The site on this cytochrome c domain-containing protein posed an awkward chemical problem. It consisted mostly of loops, in which acidic and basic side chains were mixed with glycines, prolines and other nonpolar residues. A binder had to fit this uneven surface while compensating any polar group that it cut off from water.

The target sequence was: MSGFATLCGRLAGAGVLAGLLLSSGPAGADAVALGRQVFLEQAEPRCGACHTLADAGTTGQVGPVLDELKPDAGRVKAAVQNGIGVMPAFEDLTPEQVEAVSAYVAAVAGKAR

The starting design, a helical minibinder of 86 residues, was: DDEMLQQIENIYRLKKSALEDLVKETARRSPRKGRRLDESLREFERFYREFQREERRLRRRRGSRRGRRRLYRRMLAAIADHFGFF

In silico complex, binder last:
């Protein structure tokens, strides 16, 4: 067992194949960061004006407290795309923005601290 | 039962006030979206007035406690639905 052989294996062959599979992971973190930006700044009305979400630091009380509701991404997406009651459909958001905010809310609701 | 009615009245005041503020804030950036929210506010107000009328009608009847309790539960569910609690 040699530290040199382990280092070479990581640089040469198996690392490349594993690297290709693993490089998908960073895209999820970028989507969550985009989703937070959509939540705070890009949606109109601002999501935080209506919703409390601890990770975003918002305290809106018109809509449900998202930390208590804990919606999955599909439920968030449906609400954003179609509206529900007072919550309007967000027709001005791109599909990328919709996916990002849906993933963000689902990932962070009820998980802050 | 009187606790449920008080809860409904408290929720109405809080949600109405919050929605009024949201309408003003949204209208500053998008008058069209502000008007859409204002329509939702007016719908909520109409719905609450209908609830009040039915509550008063039932309160005047003898033995209406079960009917009033059902009305209160339906109203709480409808408020939750209107404000997206799903």
């Amino acid at each position: 067992m040699s530290g040199f052989a382990t280092l070479c294996g990581r640089l040469a062959g198996a690392g490349v194949l594993a690297g290709l599979l693993l490089s998908s992971g960073p895209a999820g973190a970028d989507a969550v960061a985009l989703g937070r930006q959509v939540f705070l700044e890009q949606a109109e009305p601002r999501c935080g004006a209506c919703h409390t979400l601890a990770d975003a630091g918002t305290t809106g009380q018109v809509g449900p407290v998202l930390d208590e509701l804990k919606p999955d991404a599909g439920r968030v997406k449906a609400a954003v795309q179609n509206g529900i009651g007072v919550m309007p459909a967000f027709e001005d958001l791109t599909p990328e923005q919709v996916e990002a905010v849906s993933a963000y809310v689902a990932a962070v609701a009820g998980k802050a601290r | 039962d009187d606790e449920m009615l008080q809860q409904i009245e408290n929720i109405y005041r809080l949600k109405k006030s919050a929605l009024e503020d949201l309408v003003k804030e949204t209208a500053r950036r998008s008058p069209r979206k502000g008007r859409r929210l204002d329509e939702s506010l007016r719908e909520f107000e109409r719905f609450y007035r209908e609830f009040q009328r039915e509550e008063r009608r039932l309160r005047r009847r003898r033995g209406s406690r079960r009917g009033r309790r059902r009305l209160y539960r339906r109203m709480l569910a409808a408020i939750a639905d209107h404000f997206g609690f799903f």

All structures and binding effects described here were computed, and only experiments could confirm them.

## Candidate 1: Phe85→Leu

In terms of predicted binding, Phe85→Leu was a step backward from the starting design. Leucine removed an aromatic ring from the binder's C-terminal loop while keeping the position nonpolar. Neither version could be placed reliably on the target, so no contact explained the loss, and the start remained the working design.

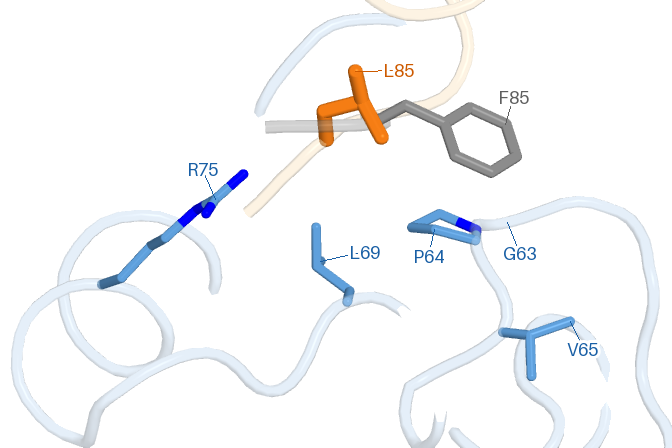
Binder replacement Phe85→Leu is shown with the old side chain in gray, the new one in orange, and target residues including Gly63, Pro64 and Arg75 in blue. Here and below, any dashes link polar atoms that lie close in one sampled model; some don't hold up in repeat predictions, and the text doesn't count them.

## Candidate 2: Arg29→Gln and Phe86→Ile

After Arg29→Gln and Phe86→Ile, the computed affinity for the target was lower. The binder lost a positive charge in helix 1 and the ring of its last residue. Its position on the target stayed uncertain, neither replacement could be blamed separately, and both were dropped.

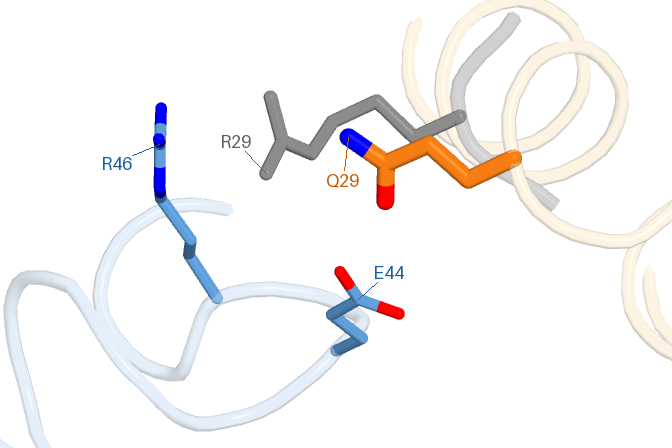
Arg29→Gln is shown with target Glu44 and Arg46.

## Candidate 3: Lys33→Arg and Leu37→Ile

The form carrying Lys33→Arg and Leu37→Ile was predicted to grip the target less tightly. These helix 2 replacements preserved charge and nonpolar character, respectively, but altered shape. No dependable complex was available to explain the result, and the pair was set aside.

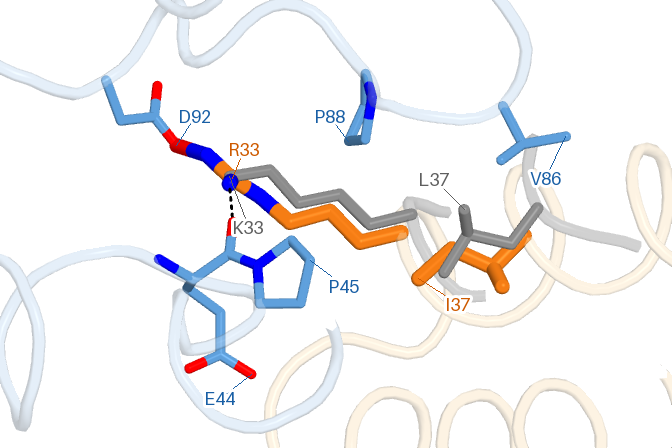
Lys33→Arg and Leu37→Ile appear with target Glu44, Pro45, Val86, Pro88 and Asp92.

## Candidate 4: Glu25→Tyr

For modelled binding, Glu25→Tyr was a setback relative to the working design. Trading an acid in helix 1 for a large aromatic side chain left the binder without a well-defined placement, and Glu25 was retained.

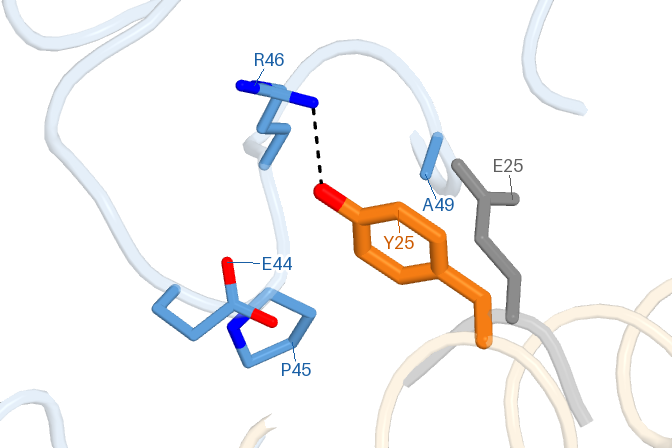
Glu25→Tyr is drawn with target Glu44, Pro45, Arg46 and Ala49.

## Candidate 5: Leu37→Ile and Ser40→Glu

With Leu37→Ile and Ser40→Glu, the expected affinity fell, and neither was kept. Isoleucine at binder position 37 had now appeared in two losing pairs. Its branching near the backbone might have suited helix 2 poorly, but it was not tested alone, and the contacts were too uncertain to help.

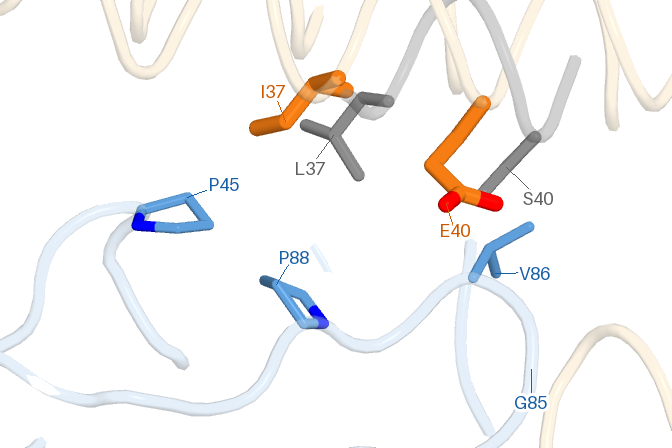
Leu37→Ile and Ser40→Glu are shown with target Pro45, Gly85, Val86 and Pro88.

## Candidate 6: Phe86→Tyr

The Phe86→Tyr form of the binder was predicted to hold the target about as tightly as before. Adding a hydroxyl to the terminal ring did not settle where the binder sat, and the working design stayed unchanged.

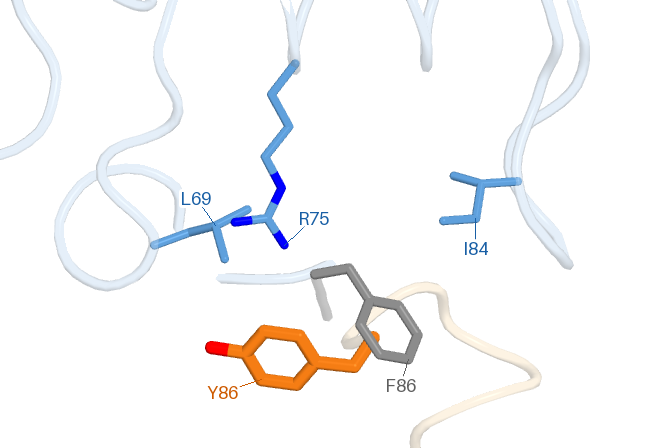
Phe86→Tyr appears with target Leu69, Arg75 and Ile84.

## Candidate 7: Leu19→Ile

In computed binding, Leu19→Ile was a step down from the working design. It moved a branch point in helix 1 without changing side-chain size. There were no trustworthy contacts to compare, and leucine stayed.

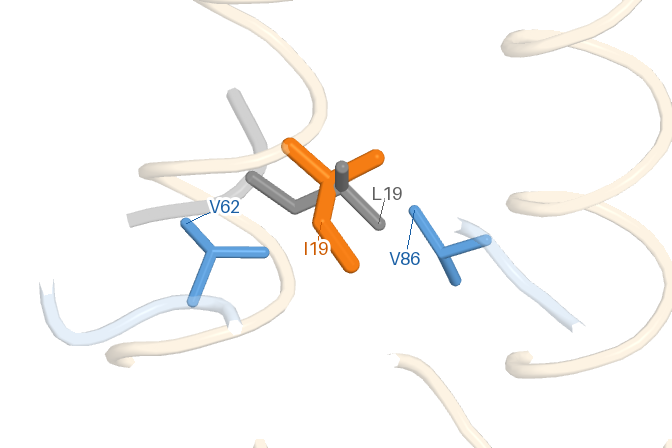
Leu19→Ile is drawn with target Val62 and Val86.

## Candidate 8: Lys15→Leu

After Lys15→Leu, the predicted affinity was lower. Helix 1 lost a charged hydrogen-bond donor in exchange for a nonpolar group. With the binding arrangement unresolved in both versions, the cause was unclear, and the replacement was discarded.

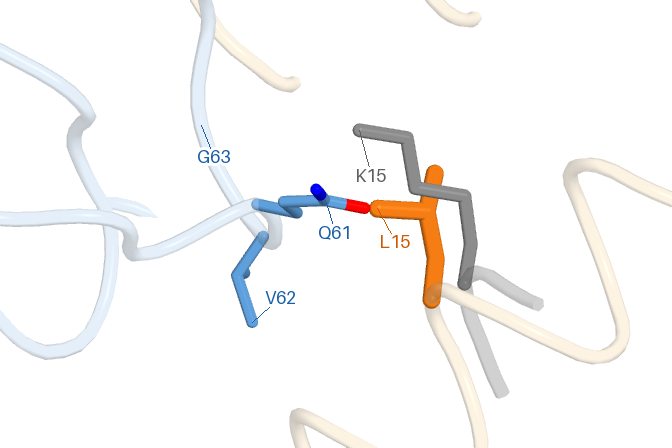
Lys15→Leu is shown with target Gln61, Val62 and Gly63.

## Candidate 9: Leu19→Tyr

The Leu19→Tyr form was expected to grip the target less tightly, and it too lacked a reliable placement. Both an isomer and a larger aromatic residue had now fared worse, suggesting a preference for the shape of leucine. The starting sequence remained the working design.

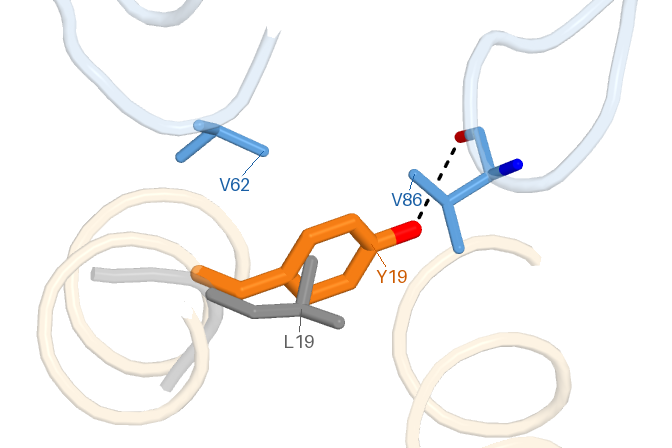
Leu19→Tyr appears with target Val62 and Val86.

## Candidate 10: His82→Leu

In terms of predicted binding, His82→Leu was an improvement over the working design. The binder now took up a well-defined position. Its Leu82, in helix 3, rested against target Gly85 and Val86 and formed a backbone-to-backbone hydrogen bond with Val86.

Histidine has the same backbone groups, so the benefit presumably arose from the side chain. Leucine may have fitted this nonpolar stretch better than the polar ring did, letting the two backbones meet. Leu82 was carried forward.

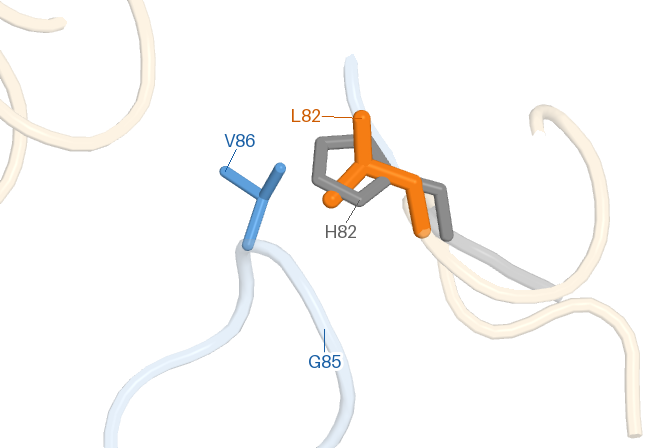
His82→Leu is drawn with target Gly85 and Val86.

## Candidate 11: Arg29→Tyr and Phe83→Trp

After Arg29→Tyr and Phe83→Trp, the computed affinity was far lower. In the working design, binder Arg29 lay against target Glu44 and Arg46, forming a salt bridge with the former despite the nearby positive charge of the latter. Binder Phe83, in helix 3, nestled against target Val62 and Val86.

With the replacements, the binder lost its defined position. Tyrosine could not supply the salt bridge, and tryptophan may have been too bulky for the valines, but their effects could not be separated. Both were rejected.

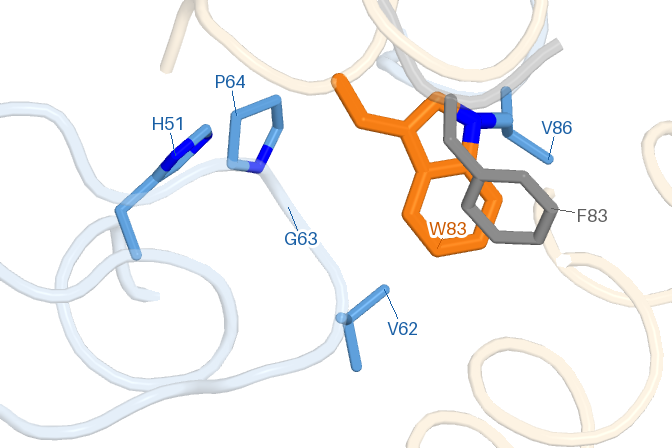
Phe83→Trp is shown with target residues including His51, Val62 and Val86.

## Candidate 12: Arg29→Met and Phe83→Ile

The form with Arg29→Met and Phe83→Ile was predicted to grip far less tightly, and again no dependable complex emerged. Methionine offered a flexible chain but no charge for target Glu44, while isoleucine offered the target valines no flat ring. Nonpolar character alone was apparently insufficient at one or both positions, so Arg29 and Phe83 stayed.

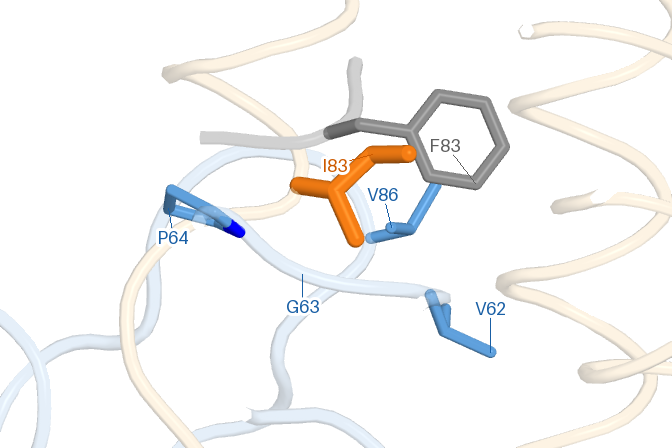
Phe83→Ile appears with target Val62, Gly63, Pro64 and Val86.

## Candidate 13: Leu22→Ala

For modelled binding, Leu22→Ala was a large improvement over the working design. Binder Leu22, in helix 1, had pressed against target Ala49, Cys50 and Val62, whereas alanine only grazed them. New contacts appeared elsewhere on the helix, with binder Ala18 meeting target Gln61 and binder Leu19 meeting target Val62.

The leucine had plausibly acted as a spacer that held its neighbors away from the target. A small, helix-friendly alanine would let them settle closer, giving up local contact for a broader fit. Ala22 joined Leu82 in the working design.

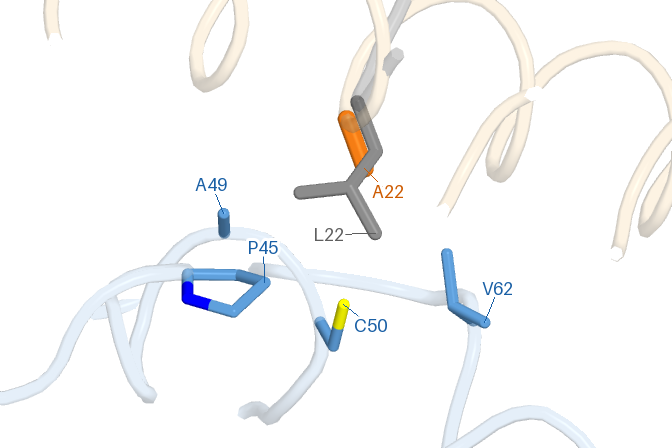
Leu22→Ala is drawn with target Pro45, Ala49, Cys50 and Val62.

## Candidate 14: Lys15→Glu

Following Lys15→Glu, the expected affinity dropped. Binder Lys15 had hydrogen-bonded to the backbone of target Gln61 and Val62. Glutamate merely leaned on Val62, and a new contact between binder Phe85 and target Gly63 did not make up the difference.

Backbone carbonyls need a hydrogen-bond donor, which the side chains of glutamate and the earlier leucine both lack. That could account for both losses, and Lys15 was kept.

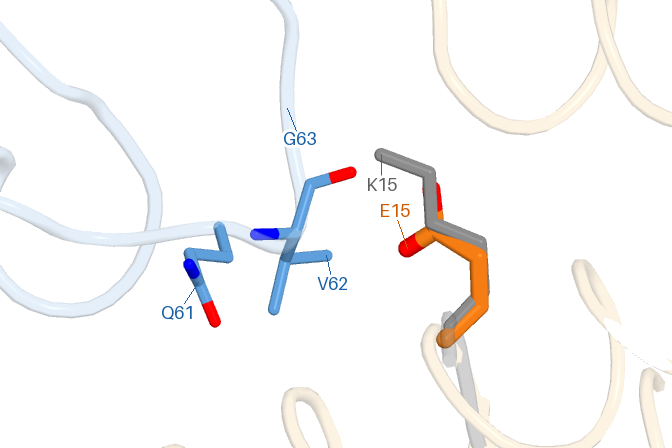
Lys15→Glu is shown with target Gln61, Val62 and Gly63.

## Candidate 15: Arg32→His and Asp81→Asn

The form carrying Arg32→His and Asp81→Asn was computed to grip about as tightly as the working design. In helix 2, binder Arg32 had made a salt bridge with target Asp92, while histidine found no lasting partner. At position 81 in helix 3, aspartate and asparagine alike only brushed target Ile84 and Gly85.

The bridge may have been worth little, as is common for ion pairs exposed to water, or the replacements may have offset each other. Neither was adopted.

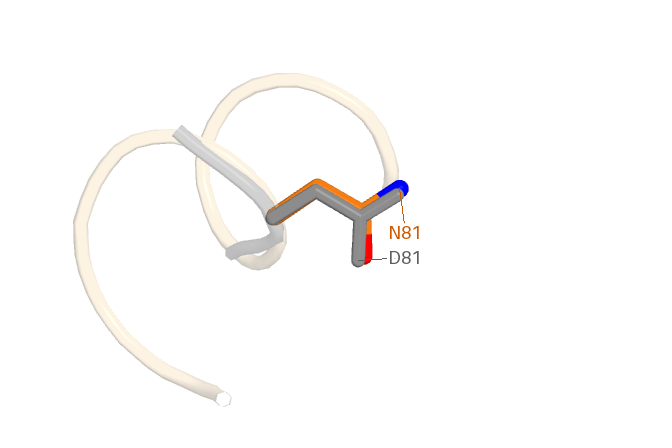
Asp81→Asn is shown with no target residue near enough to be drawn.

## Candidate 16: Pro31→Arg

In predicted binding, Pro31→Arg was neither a clear gain nor a clear loss. Neither residue at this helix 2 position engaged the target consistently, which probably explained why so large a chemical change mattered so little. Pro31 remained.

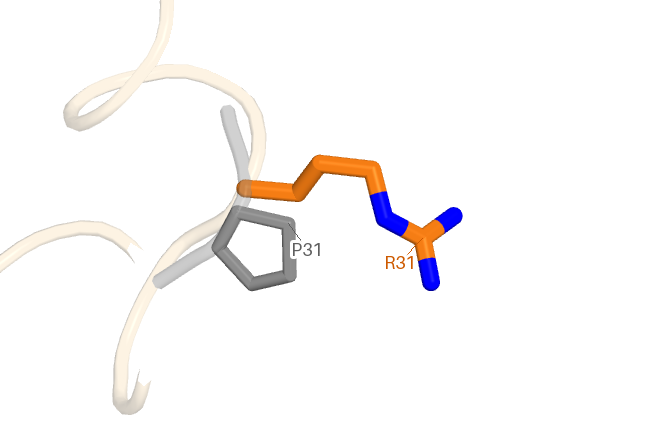
Pro31→Arg appears without target residues, none being close enough to draw.

## Candidate 17: Phe85→Leu and Phe86→Gln

After Phe85→Leu and Phe86→Gln, the computed affinity was higher. In the binder's terminal loop, Leu85 preserved the contact that phenylalanine had made with target Pro64. Binder Phe86 had only skimmed target Arg75 and Ile84, whereas Gln86 hydrogen-bonded to Arg75 through its own backbone.

A less bulky, more polar tail may have positioned that backbone better. Phe85→Leu alone had lost ground in the first candidate, but that was before the binder had a defined position, so the gain could not be assigned to glutamine alone. Both replacements were kept.

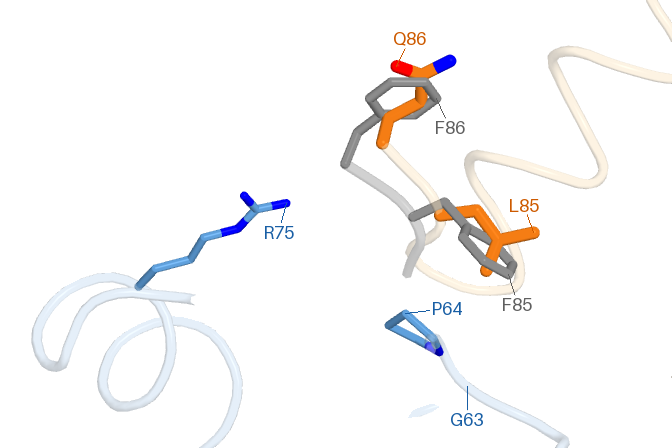
Phe85→Leu and Phe86→Gln are drawn with target Gly63, Pro64 and Arg75.

## The resulting design and the target's preferences

Candidate 17 was the best design overall, combining Leu22→Ala, His82→Leu, Phe85→Leu and Phe86→Gln. It was predicted to bind far better than the start, with a confidently modelled interface.

Its sequence was: DDEMLQQIENIYRLKKSALEDAVKETARRSPRKGRRLDESLREFERFYREFQREERRLRRRRGSRRGRRRLYRRMLAAIADLFGLQ

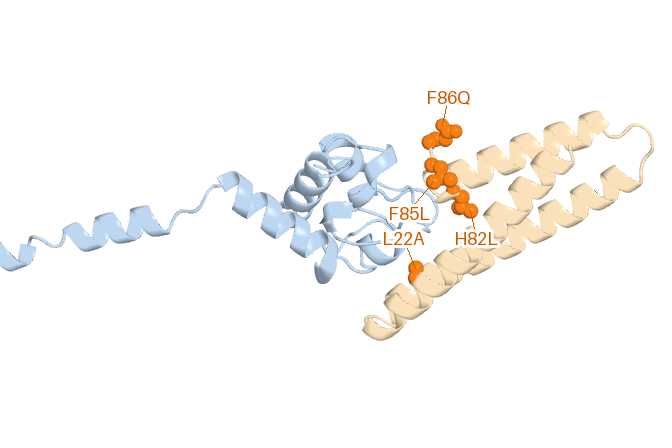
The whole final complex is shown with the target in pale blue, the binder in pale orange, and the side chains that differ from the start as orange spheres.

The predictions favored nonpolar cover for target Val62 and Val86. Binder Ala18 and Leu19 met Val62, Leu82 met Gly85 and Val86, and Phe83 spanned both valines. The clearest single-replacement evidence supported leucine at binder position 82, where the backbones paired, and a small side chain at position 22. Binder Thr26 and Leu37 against target Pro45, and binder Ser40 against target Val86, extended this surface, although none was varied alone.

Around that core, the favored design supplied polar partners. Binder Lys15 donated hydrogen bonds to the backbone of target Gln61 and Val62, and binder Arg29 paired with target Glu44. Binder Lys33 reached the Glu44 backbone and, in the final model, formed the salt bridge with target Asp92. The tail fared best with Leu85 and Gln86 together, against target Pro64 and Arg75.

The predictions argued against leucine-sized bulk at binder position 22, loss of the donor at 15, and isoleucine or tyrosine at 19. Replacing Arg29 and Phe83 together was especially costly. Overall, they favored nonpolar side chains sized to let the helices lie close to the target's loops, bordered by positively charged donors for its acids and backbone carbonyls.